# Nanobody substitutions against an ArnR1-like winged helix-turn-helix protein

The target was an ArnR1-like winged helix-turn-helix domain-containing protein from Nitrososphaerota.

Target sequence: MDLIEESTKILSAALEGASRARIAALQQHLKHNEIEWLLKMLVDRKLLEMDSTSSSAYYWTTVNGVKLLEIRFNMERMLQAQKSLV

Starting nanobody, numbered sequentially along the chain: QVQLVESGGGSVQPGESLRLSCQASGRSFSRISMAWYRQAPGKQRELVARITTRGFTLYGDSAWGRFTISRDNTRNTVYLQMTSLNVEDTAVYYCNGERKDRANDGASTEYWGRGTQVTVSS

All structures and outcomes here were computed, and none was verified by experiment.

## T57→I

The first candidate replaced the binder's T57, a CDR2 residue that only grazed target V66. It was predicted to bind worse, and the starting design remained the parent sequence. No reliable pose emerged, and such a marginal original contact did not explain why.

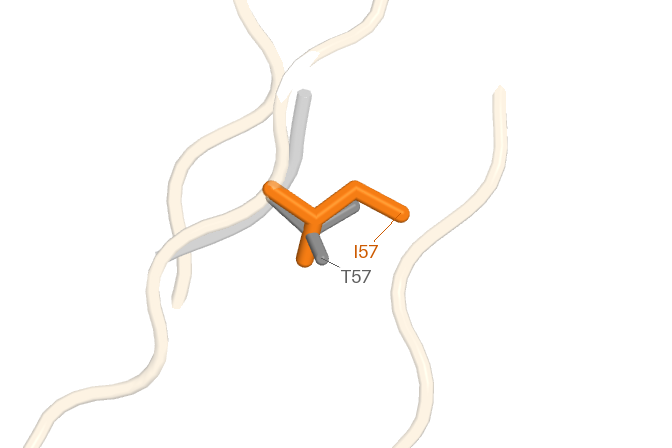
T57→I laid onto the earlier pose, with no target residue near enough to draw; close-ups show old side chains in gray, new ones in orange and target residues in blue. The close-ups each come from a single predicted structure, whose polar contacts are dashed; some don't hold up in repeat predictions, and the text doesn't count them.

## T57→P and L58→F

This candidate paired proline at binder position 57 with phenylalanine in place of L58, which lay against V66, L69 and E70 on a target helix. The result was a predicted gain, and it became the parent sequence.

In a shifted pose, F58 packed against target L15, V66 and F73, while P57 brushed E70. Binder R102 gained a salt bridge to target D51, although binder E46 lost its bridge to R77. The ring may have covered the hydrophobic surface better, and proline may have stiffened the backbone, but their contributions could not be separated here.

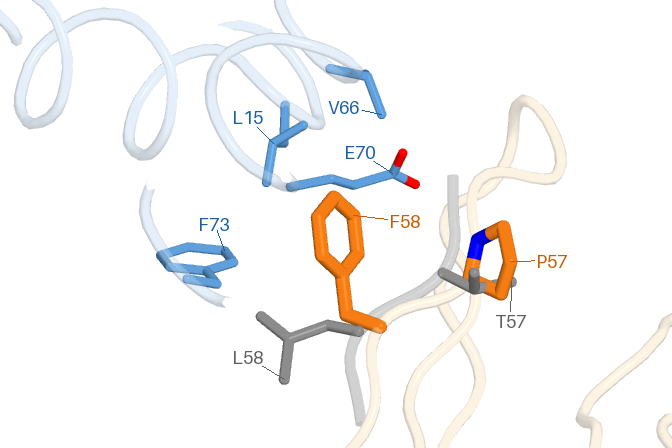
T57→P and L58→F, with the old binder laid onto the new pose, beside target L15, V66, E70 and F73.

## T52→F

Binder T52, in CDR2, rested against E16 in a target loop. With phenylalanine there, predicted binding was far weaker. The candidate had no dependable pose, so the cause was uncertain; the ring may have been hard to accommodate among this parent's neighboring side chains.

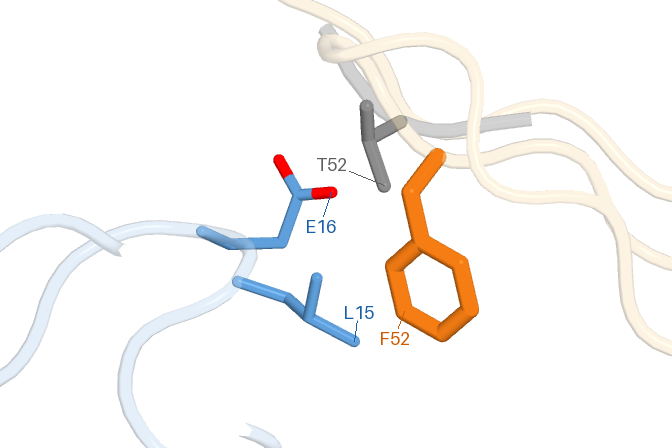
T52→F beside target L15 and E16.

## G106→A

In the binder's CDR3, G106 made only glancing contact with target R22. Alanine left predicted binding essentially unchanged, and the parent sequence kept glycine. A106 touched R22 just as lightly, suggesting that the added methyl group had little to engage.

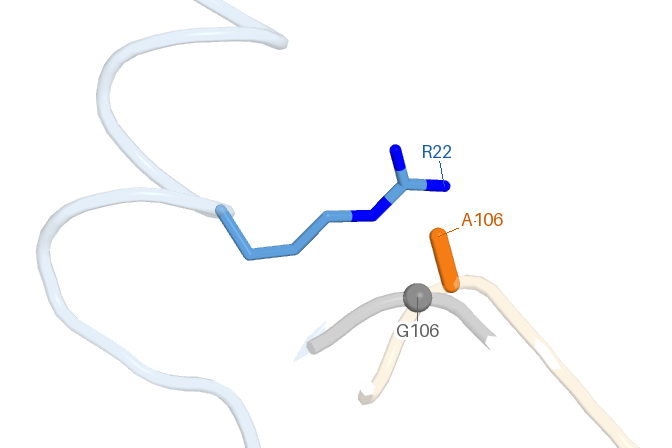
G106→A beside target R22.

## S33→R

The binder's S33, in CDR1, formed a hydrogen bond with target E16. Substituting arginine brought a large predicted loss, and no convincing pose remained. Arginine can pair with glutamate, but it was perhaps too long for a space that suited serine.

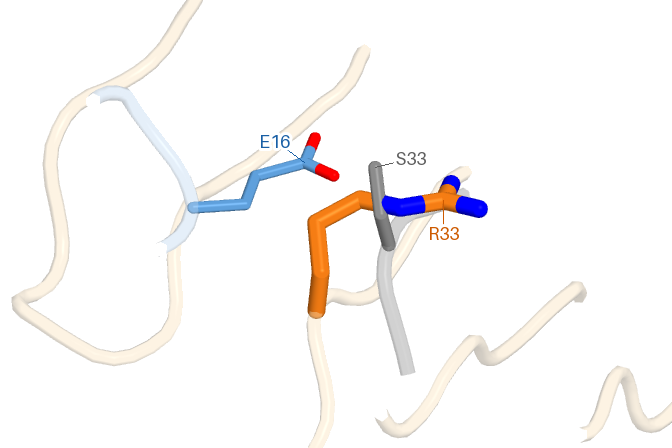
S33→R beside target E16.

## F58→I

Isoleucine replaced the binder's F58, whose ring met target L15, V66 and F73. This candidate was predicted to bind worse. Of those partners, I58 kept only F73, and new contacts elsewhere did not compensate. The smaller, branched side chain probably could not span the patch.

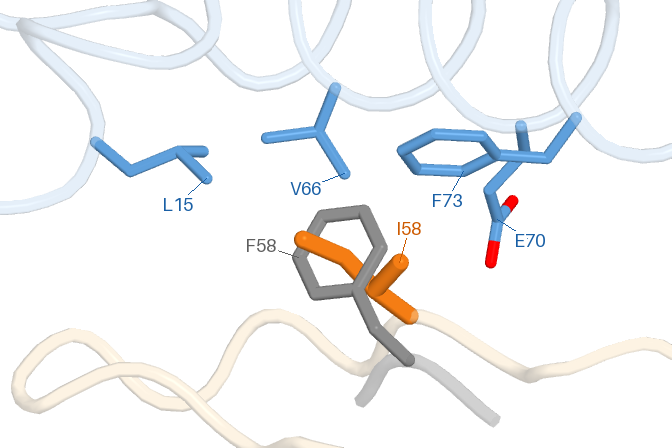
F58→I among target L15, V66, E70 and F73.

## R102→A

Binder R102, in CDR3, formed a salt bridge with target D51 and lay against target Y58. Trimming it to alanine weakened predicted binding. A102 made no persistent contact, suggesting that arginine's charge, its reach or both had been useful in this parent.

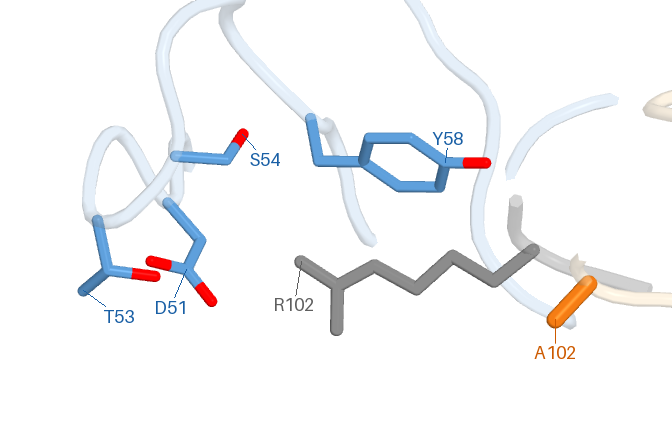
R102→A near target D51, T53, S54 and Y58.

## T53→L and F58→L

Binder T53, in CDR2, packed against target E16 and hydrogen-bonded to it through both backbone and side chain. This candidate placed leucine there and at binder F58, the ring contacting target L15, V66 and F73. Predicted binding was much weaker, with no trustworthy pose. Losing either the hydroxyl or the ring could have been responsible.

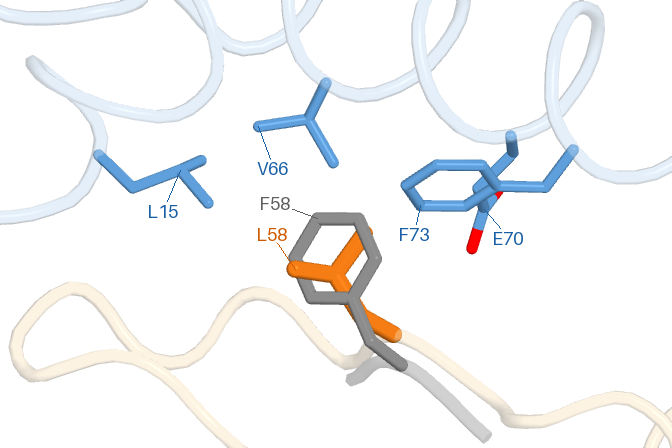
F58→L, one substitution of the pair, among target L15, V66, E70 and F73.

## T52→R and R102→Y

Arginine replaced binder T52, which touched target E16, while tyrosine replaced binder R102, the partner of target D51 and Y58. Together they produced a large predicted loss and no credible pose. Tyrosine could not preserve the salt bridge, and arginine may have fitted poorly at 52, but neither substitution was tested alone.

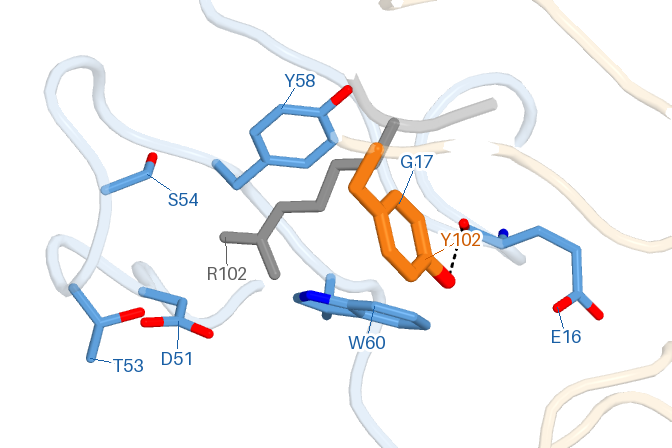
R102→Y, one substitution of the pair, near target E16, G17, D51, T53, S54, Y58 and W60.

## T53→I

The binder's T53, hydrogen-bonded to target E16, was next exchanged for isoleucine, which is also β-branched. The candidate was predicted to bind worse. I53 retained the backbone hydrogen bond and packed against target E16 and W60, but the side-chain hydrogen bond was gone. The hydroxyl was apparently worth more than the extra packing.

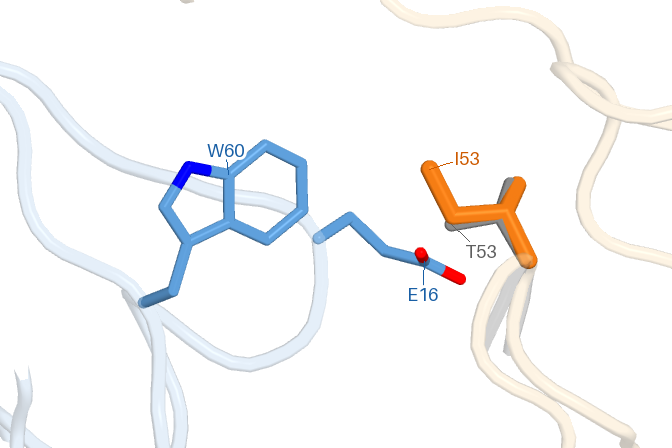
T53→I beside target E16 and W60.

## F58→Y

Tyrosine added a hydroxyl to the binder's F58, the ring lying on target L15, V66 and F73. Predicted binding fell sharply, and no reliable pose was found. One plausible reason was that the hydroxyl met a tight, hydrophobic spot with no hydrogen-bonding partner.

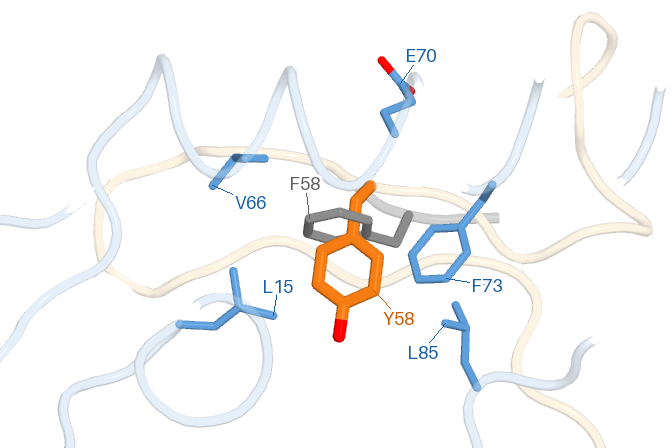
F58→Y among target L15, V66, E70, F73 and L85.

## P57→I

Binder P57 only skimmed target E70. Replacing it with isoleucine gave a predicted loss. I57 skimmed E70 too, but contacts changed elsewhere: binder R54 lost its salt bridge to target E49 and gained a hydrogen bond to the T61 backbone, and binder D105 stopped packing against R22. Position 57 therefore probably acted through backbone shape.

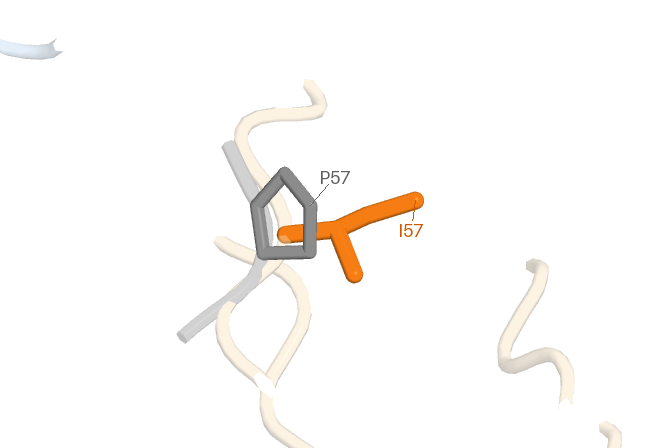
P57→I, with no target residue near enough to draw.

## F58→W

This candidate enlarged the binder's F58, in contact with target L15, V66 and F73, to tryptophan. Its predicted binding was weaker. W58 packed only against F73, so the bigger ring system probably could not settle where phenylalanine had.

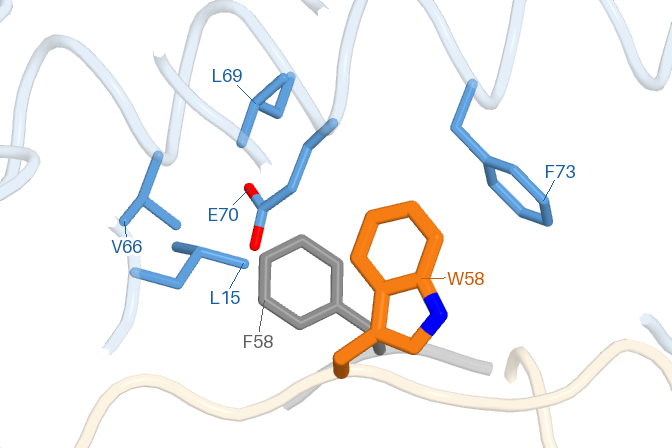
F58→W among target L15, V66, L69, E70 and F73.

## F56→I

Binder F56, in CDR2, covered V63 and V66 on the target helix. With isoleucine in its place, the candidate was predicted to bind better and became the parent sequence.

I56 kept both valine contacts, while its surroundings rearranged. Binder E46 regained its salt bridge to target R77, the binder's Y59 backbone hydrogen-bonded to E70, and F58 gained E70 while leaving L15. Binder S33 lost its hydrogen bond to target E16, and T52 loosened from that residue. The smaller side chain may have let CDR2 sit better along the helix.

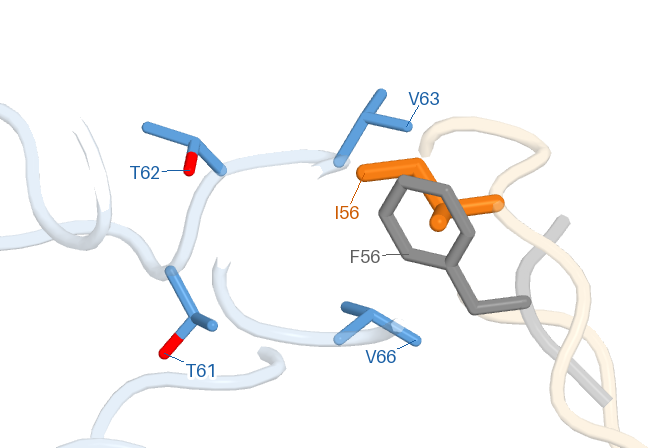
F56→I near target T61, T62, V63 and V66.

## F58→L and G106→D

Binder F58 now contacted target V66, L69, E70 and F73, while binder G106 still grazed R22. Changing them to leucine and aspartate, respectively, caused a large predicted loss. D106 formed a salt bridge with target R22 and binder S33 recovered its bond to E16, but L58 reached only V66. Lost packing was the likelier cause, although the pair left aspartate's own effect unknown.

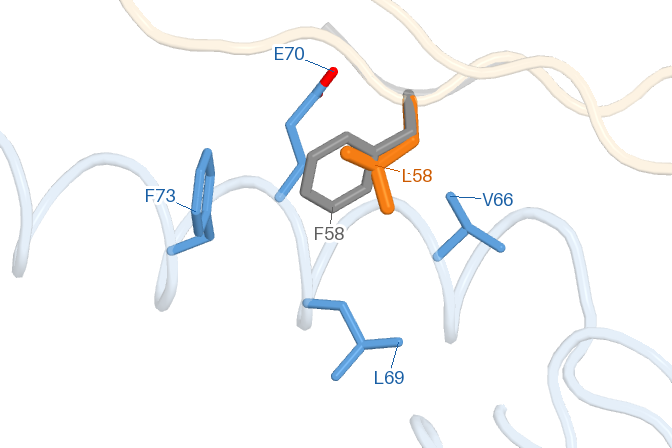
F58→L, one substitution of the pair, among target V66, L69, E70 and F73.

## T52→F

In the parent sequence carrying I56, binder T52 made only faint contact with target L15 and E16. Phenylalanine here gave a predicted gain, and the candidate was kept.

F52 packed against target L15, E16 and V66, bridging the loop and the helix. The same substitution had caused a large predicted loss earlier, and the two parents differed only at position 56. Shrinking F56 to isoleucine probably made room for the ring, directly or by altering the pose.

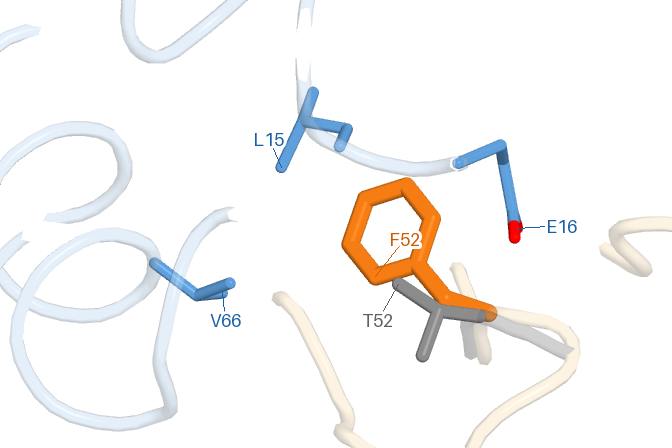
T52→F among target L15, E16 and V66.

## What the predictions favored

The best design carried T52→F, F56→I, T57→P and L58→F. It had a confidently modelled interface and was predicted to bind far better than the starting nanobody.

Final sequence: QVQLVESGGGSVQPGESLRLSCQASGRSFSRISMAWYRQAPGKQRELVARIFTRGIPFYGDSAWGRFTISRDNTRNTVYLQMTSLNVEDTAVYYCNGERKDRANDGASTEYWGRGTQVTVSS

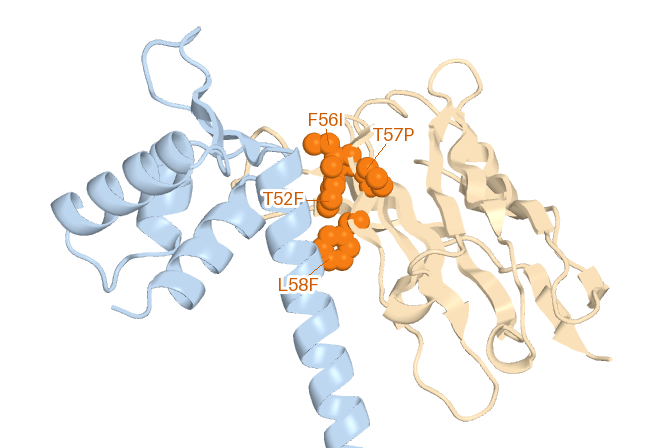
The final complex, with the target in pale blue, the binder in pale orange and side chains differing from the start as orange spheres.

The predictions favored a closely fitted hydrophobic CDR2. Binder position 58 did best with phenylalanine, covering target V66, L69, E70 and F73. Position 56 favored isoleucine against target V63 and V66, and only with that substitution did phenylalanine at 52 help. Proline was preferred to isoleucine at 57, despite making little contact.

Polar contacts surrounded this core. Binder T53 supplied a useful hydroxyl to target E16, R54 paired with target E49, and framework residues E46 and D61 paired with target R77. The backbones of binder Y59 and D61 bonded to the target helix, while binder K100 reached the G17 backbone. These supporting contacts, apart from T53, were not tested by substitution. Binder R102 was worth retaining when tested, although its salt bridge was not among the final contacts.

The predictions argued against isoleucine, tyrosine, tryptophan and probably leucine at binder position 58, losing the hydroxyl at 53, arginine at 33, and phenylalanine at both 52 and 56 together.